# Side-chain swaps in a minibinder against a protein tyrosine phosphatase

The starting design is a helical minibinder of 79 residues, set against a protein tyrosine phosphatase from Actinomycetota. All structures and binding effects described here are inferred by computation, not measured.

Target sequence: MTSMTWLNERQRDGGIDEVQVDGATGSLWLCGKHRIGPDPEGVVASVAASVVVCLTEAHELVDRYPAYVEWLTSDPRARWFPIPDLSVPDEDEWTSFIAGMLTDLRSGKHVIVHCAAGIGRAGTAACSVLLAAGLSLAEAEQLVTMSRPGAGPQSGEQAAFIRRWAANLPIVNQQ

Starting binder sequence: LLEELKAYFEENKHLEEVDELQIVVFNAAVVVVEATKANGGRSPFTEEEKAEYKAYLSKFAKEHPGVAGLVAKHIAMLD

Predicted complex (target, then binder):
């Protein structure tokens, strides 16, 4: 029987997990705010990241991680795209943002994407990158949840968004 | 393993923040993944234990609607 002791240490902050992006020389990593907020430089170094994508709003961070909020506003590796918790981004802004992430990954950059828990908003972003890279929605969702157990769209609104976004990718919406 | 997982959920079910409860469900899933690896890739549960765990998780999801989607994913991995 596996001991629960090591679980408490990894899972107090949720750890960090890689999602494989086929054909990209860069790596995509998912985590929550409690992993990266205390020491963004340490987490960046641990996966050799050139890019940190933050999907949380400032009010989710500022009380506990005010130094991280300052880091997000000043460090050139930070890409801050706040999305309200359990909600969805604007579709056109999202399309441009995801295209940028995929470009970074294909150019060999290592990218961290996080939200509060690293499951819902960050998982939706990972699915979106995989969709943009050519996977079907089912394949993208399966890969993300296998890489970080249960990661992916969590709310009905997030699930509806990613289905709609996938259907509206530049070539997909043909009658 | 089943009784330890149930005790873990009971100890943490009072948490009010959705992201904290998501981490609770996520941690349980990681424990099961690791236990499956330790058991040569086979389920660490008997069929009776699996059914009992699924019933427990279904009840937990009803009591905590903010994690119902993640719980459903955890239940699906047990097969």

The binder's second helix supplies most of the interface. Its F26 lies among target G14, I119, R148 and P149, and its A29 and V30 also meet that proline. Binder D19 rests on target A116, while binder N27 hydrogen-bonds to the backbone of target Q11.

On one flank, binder V31 and Y8, the latter from helix 1, cover target M4. On the other, helix 4 places L70 against target I119 and G150, and its K73 hydrogen-bonds to the target backbone at G150 and P153.

Each variant is made from, and compared with, the best design so far, called the baseline.

## V31A

With V31A, predicted binding is essentially unchanged, and the baseline keeps valine. Valine touches target M4, whereas alanine touches target W6. One nonpolar contact may simply make up for the other.

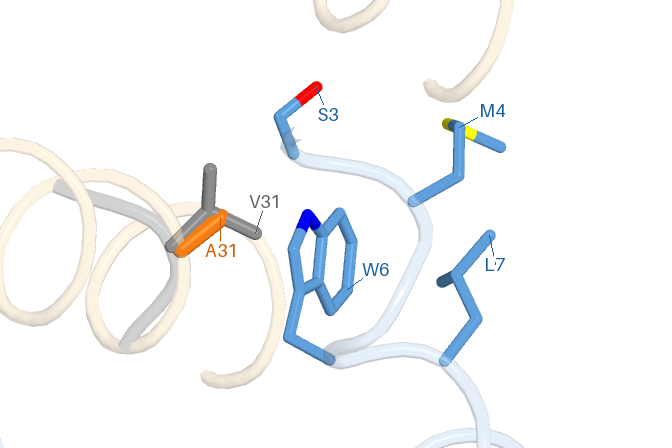
V31A beside target M4, W6 and L7, with the old side chain in gray, the new one in orange and target residues in blue. Throughout, dashed lines are the polar contacts of just the one model drawn; only those that persist from model to model count as bonds in the text.

## V30F

V30F ranks lower and is set aside. Valine sits against target P149, but the phenylalanine variant cannot be placed reliably on the target. The ring may be too large for the space, though there are no new contacts to confirm this.

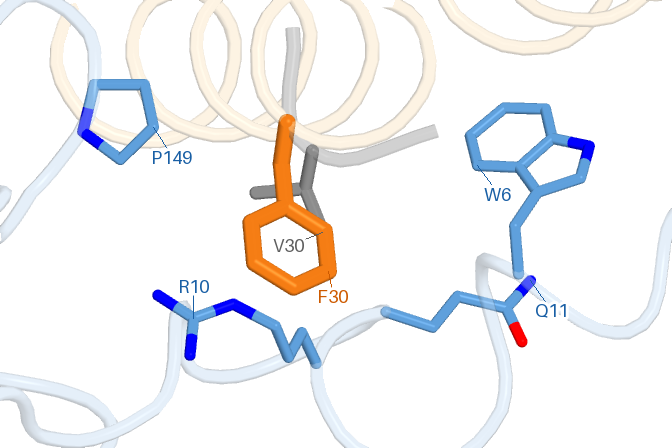
V30F with target W6, R10, Q11 and P149.

## N27T

The N27T variant is far less likely to bind, by the model, so asparagine stays. Its amide bonds to the backbone of target Q11, and with threonine no dependable binding arrangement emerges. Threonine branches close to its own backbone and may lack the reach this site needs.

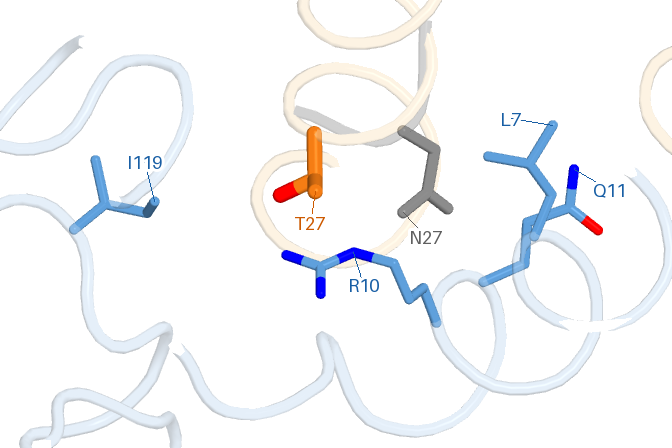
N27T with target L7, R10, Q11 and I119.

## A29M

A29M improves the modelled interface and becomes the baseline. Like alanine, methionine meets target P149, but its longer, flexible side chain can plausibly cover more of the ring. Further along helix 2, binder D19 gains a salt bridge to target K33 and binder I23 settles against target A117, suggesting that the whole helix sits more favorably.

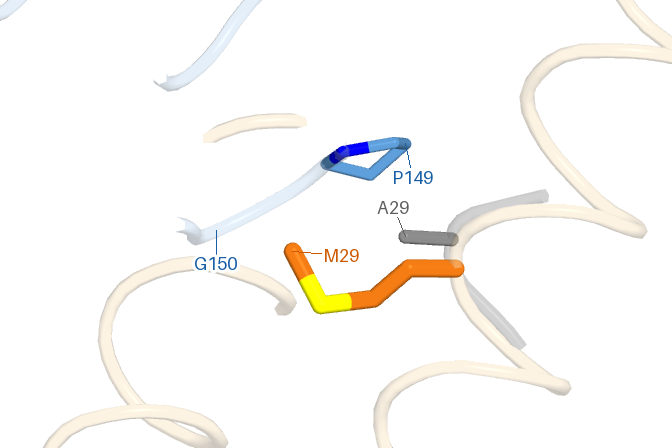
A29M next to target P149 and G150.

## N27L

N27L is predicted to be harmless, but offers no clear gain and is not kept. In this baseline asparagine lies against target Q11, and leucine touches both R10 and Q11. Leucine resembles asparagine in length and branching but has no polar group. Set beside the threonine result, this suggests that shape matters more here than hydrogen bonding.

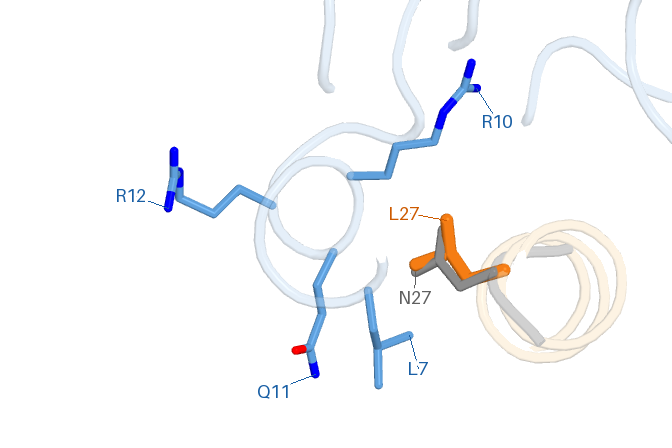
N27L with target L7, R10, Q11 and R12.

## Y8V/D19F/F26W

Predicted binding is sharply reduced by Y8V/D19F/F26W, and all three swaps are dropped. In the baseline, binder Y8 touches target W6, and binder D19 pairs with target K33, hydrogen-bonds to H34 and rests on A116. Binder F26 is surrounded by target R10, G14, I119, R148 and P149.

The variant has no trustworthy placement. Lost packing at 8, lost polar bonds at 19 or crowding at 26 could each contribute, and their effects cannot be separated.

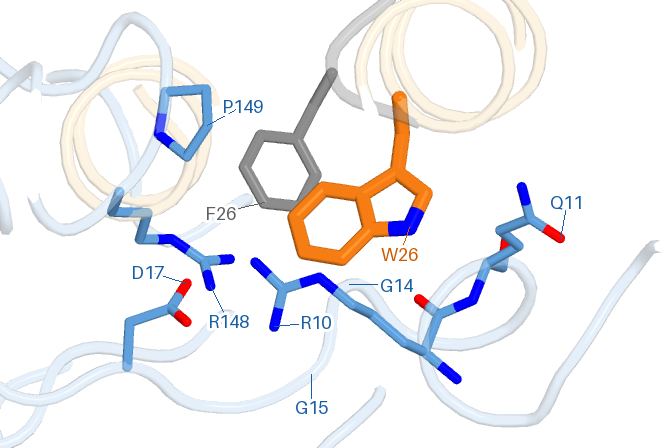
F26W, with the variant laid onto the earlier design's pose, among target R10, G14, R148 and P149.

## E17D

E17D is predicted to be harmful, and the baseline retains glutamate. This position lies in a binder loop, where neither acid keeps a lasting contact with the target. The contacts do not explain the loss.

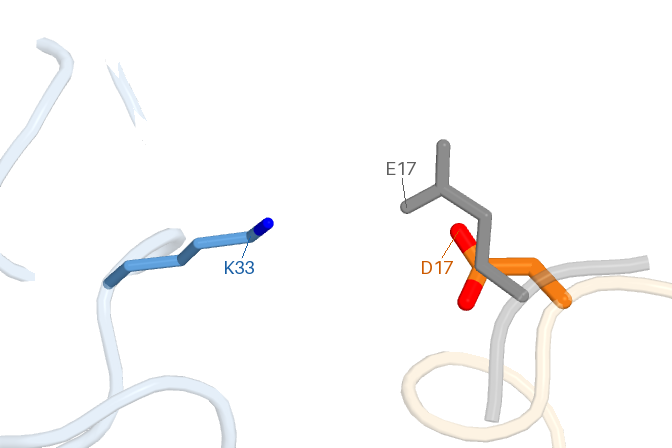
E17D shown with target K33.

## K73T

The modelled interface deteriorates with K73T, so lysine remains. From helix 4, lysine hydrogen-bonds to the backbone of target G150 and P153, whereas threonine only grazes G150. A long side chain ending in an amine suits exposed backbone carbonyls, and threonine is probably too short to span the gap.

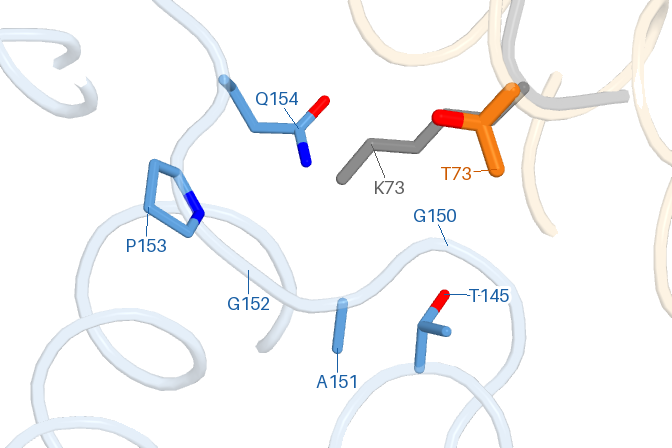
K73T beside the target stretch from G150 to Q154.

## E4I

E4I ranks higher and joins A29M in the baseline. The glutamate in helix 1 lies against target W6, yet isoleucine has no persistent target partner. Elsewhere, binder N27 gains packing and a backbone hydrogen bond with target R10, while binder I23 loses target A117. The benefit may be indirect, since contacts at position 4 do not account for it.

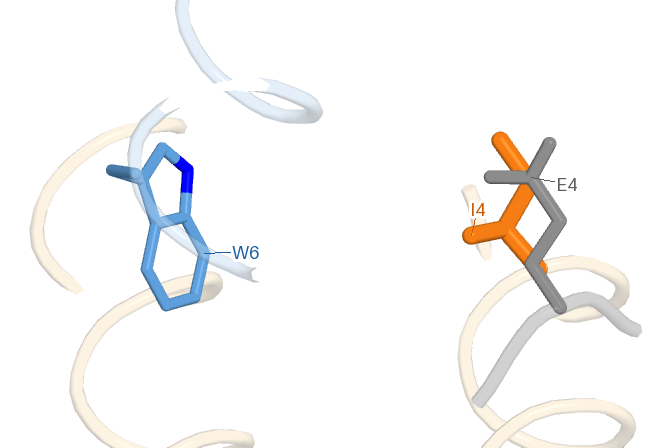
E4I shown with target W6.

## F26D

F26D reduces predicted binding and is not carried forward. Aspartate forms a salt bridge with target R10 and still touches I119, but gives up the ring's contacts with target G14, R148 and P149. Binder I23 picks up target G14 and A117. These gains apparently cannot repay the loss of a ring that fills the site, perhaps because partly burying a charge is costly.

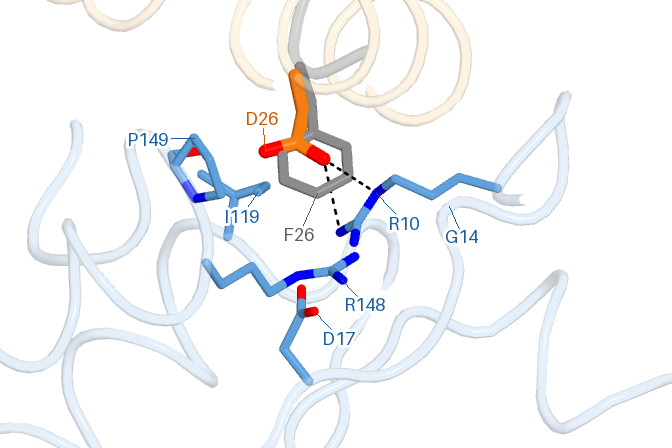
F26D among target R10, G14, I119, R148 and P149.

## Q22S

By the model, the Q22S variant is less likely to bind, and glutamine stays. From helix 2, glutamine brushes target A117, I119 and Q154, while serine keeps only faint contact with A117 and I119. The shorter reach may matter, but such light contacts give only a weak explanation.

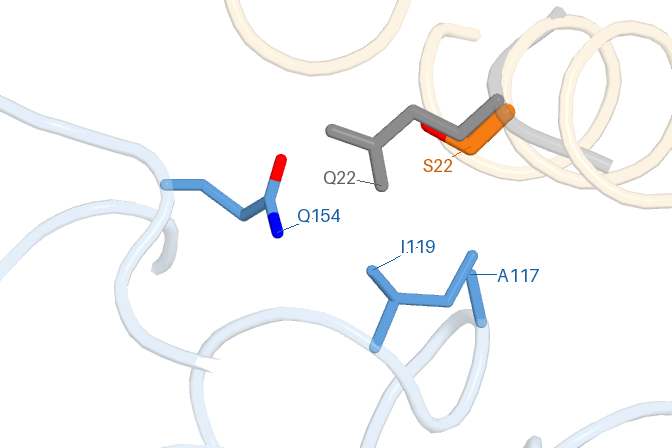
Q22S with target A117, I119 and Q154.

## V30A

V30A ranks far lower, leaving the baseline as it is. Here valine nestles among target W6, R10 and P149, and the alanine variant finds no well-defined seat. Since phenylalanine also fares poorly, the site seems to call for a side chain of intermediate size, enough to fill the hollow without holding the proteins apart.

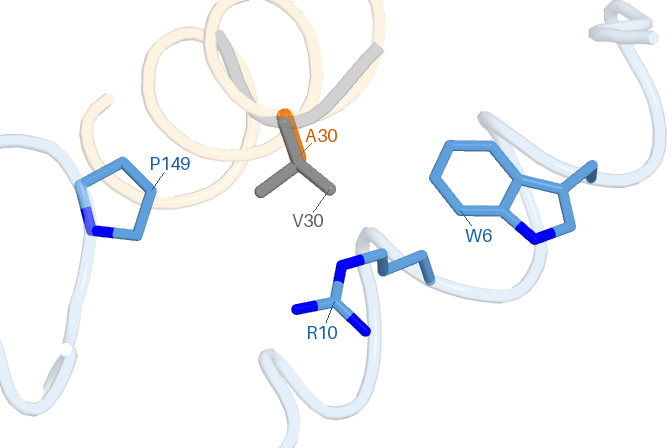
V30A among target W6, R10 and P149.

## D19E

With D19E the modelled interface deteriorates, and the swap is discarded. Aspartate hydrogen-bonds to target H34 and rests on A116. Glutamate keeps the A116 contact and pairs with target K33, but brings its charge close to target E60 and D85.

Meanwhile, binder E20 takes over the bond to target H34 and loses its salt bridge to target R64, and binder I23 regains target A117. Repulsion from the nearby acids, together with the lost pairing, may outweigh the gains.

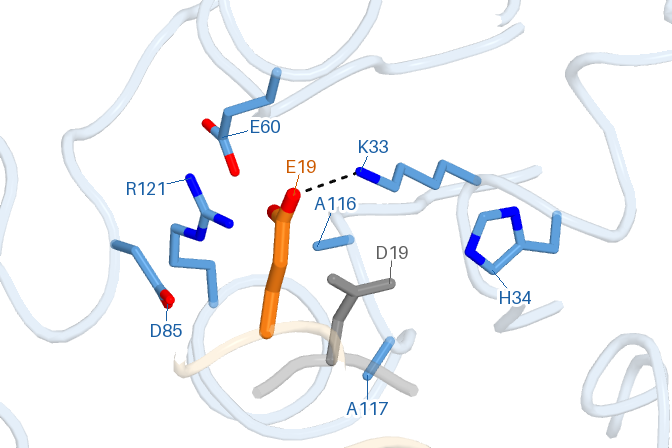
D19E with target K33, H34, E60, D85 and A116.

## F26H

F26H is predicted to be helpful and enters the baseline. Histidine preserves the ring contacts with target I119, R148 and P149, though not G14, and adds hydrogen bonds to target R10 and the backbone of P149. Binder I23 also returns to target A117.

Imidazole can both donate and accept hydrogen bonds. It seems to combine the flat packing surface of phenylalanine with the polar engagement that aspartate offers only at the expense of packing.

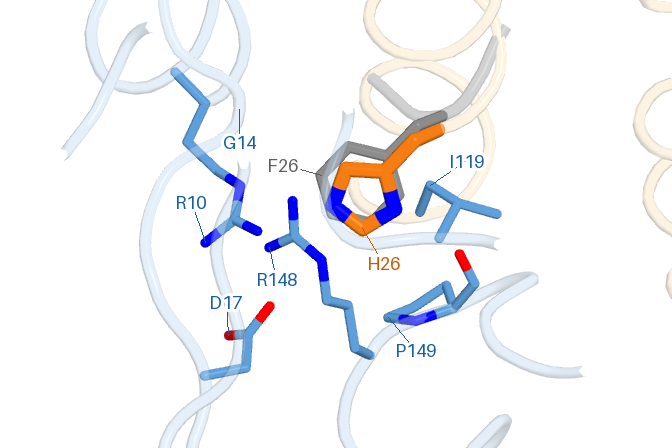
F26H among target R10, G14, I119, R148 and P149.

## E11R

E11R leaves predicted binding about the same and is not adopted. Neither side chain at this helix 1 position holds on to the target, which may be why reversing the charge matters so little.

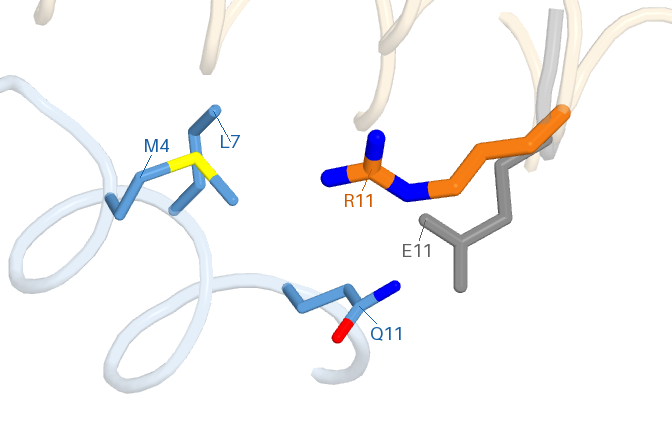
E11R shown with target M4, L7 and Q11.

## I4E/D19Y/E34R

Predicted binding is improved by I4E/D19Y/E34R, and all three swaps pass into the baseline. Binder position 4 returns to glutamate, trading contact with target S3 for M4. Tyrosine at 19 keeps the hydrogen bond to target H34 and the contact with A116, and adds packing against K33 and H34. Arginine at binder position 34 touches target W6, as glutamate does, but sits near the like charge of target R10.

Tyrosine is a plausible contributor, since it broadens contact without carrying a negative charge toward the target's acids. No variant isolates it, however, so the credit belongs to the combination.

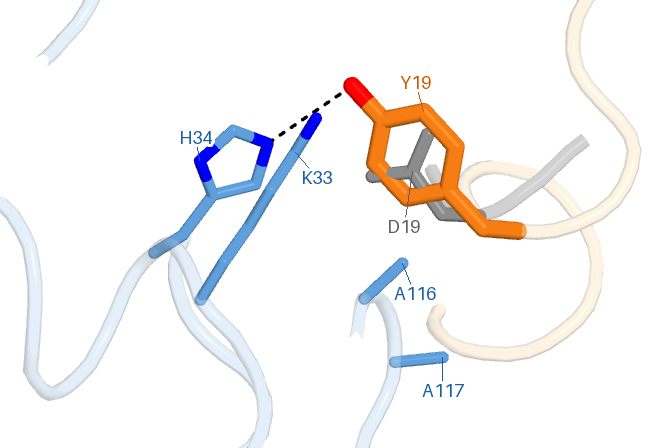
D19Y with target K33, H34, A116 and A117.

## I23V/H26Y/R34F

I23V/H26Y/R34F is predicted to be very harmful, and none of its swaps is kept. In the baseline, binder I23 meets target A117, binder H26 bonds to target R10 and the P149 backbone, and binder R34 leans on target W6. The variant's position on the target is too uncertain to show what replaces these contacts.

Tyrosine may overfill the site at 26, as tryptophan might, but both larger rings appear only alongside other swaps.

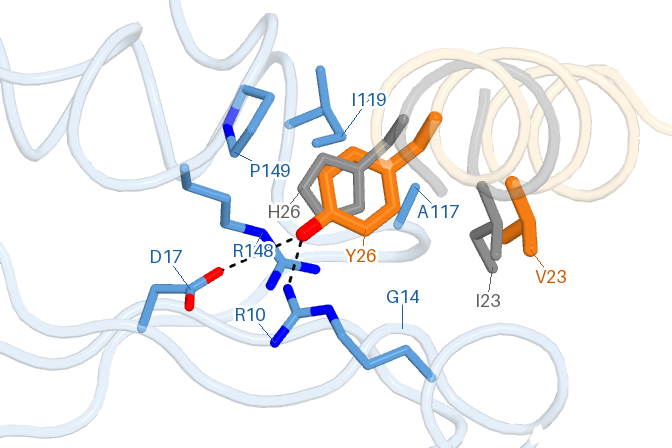
H26Y and I23V with target R10, A117, I119, R148 and P149.

## The final design

The best design overall is the I4E/D19Y/E34R variant. It differs from the start by D19Y/F26H/A29M/E34R, ranks far higher, and has a confidently predicted interface.

Final binder sequence: LLEELKAYFEENKHLEEVYELQIVVHNAMVVVVRATKANGGRSPFTEEEKAEYKAYLSKFAKEHPGVAGLVAKHIAMLD

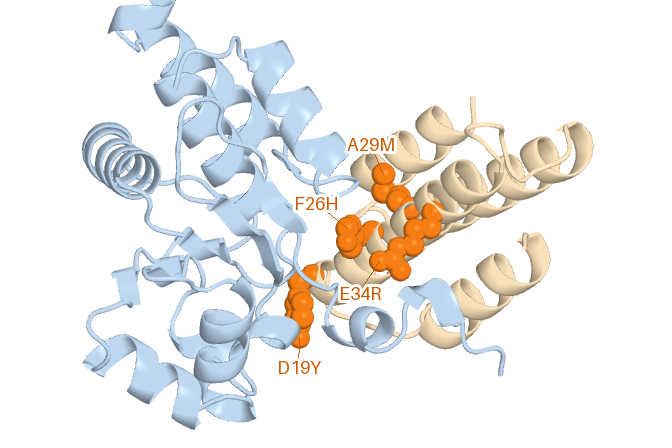
The whole final complex, with the target in pale blue, the binder in pale orange and the side chains that differ from the start as orange spheres.

## What this target wants from a binder

The predictions favor an interface carried by binder helix 2, centered on target R10, I119 and P149. At binder position 26 they prefer histidine, a compact ring that both packs and hydrogen-bonds. Around it they favor methionine over alanine at 29, a medium-sized nonpolar valine at 30, and the reach of asparagine or leucine at 27.

Further out, glutamine is preferred to serine at binder position 22, and lysine at 73 ties helix 4 to the target backbone at G150, which binder L70 also touches. Tyrosine at binder position 19 fits against target K33 and H34, though its support comes from a combined swap. Binder positions 11 and 31 tolerate the changes tried, and position 4 gives no simple rule.

The predictions argue against alanine or phenylalanine at binder position 30, threonine at 27 or 73, and, for unclear reasons, aspartate at 17. Larger rings at 26 remain suspect. They also disfavor aspartate at 26 and glutamate at 19, where a new salt bridge comes with lost packing or a close approach to like charges.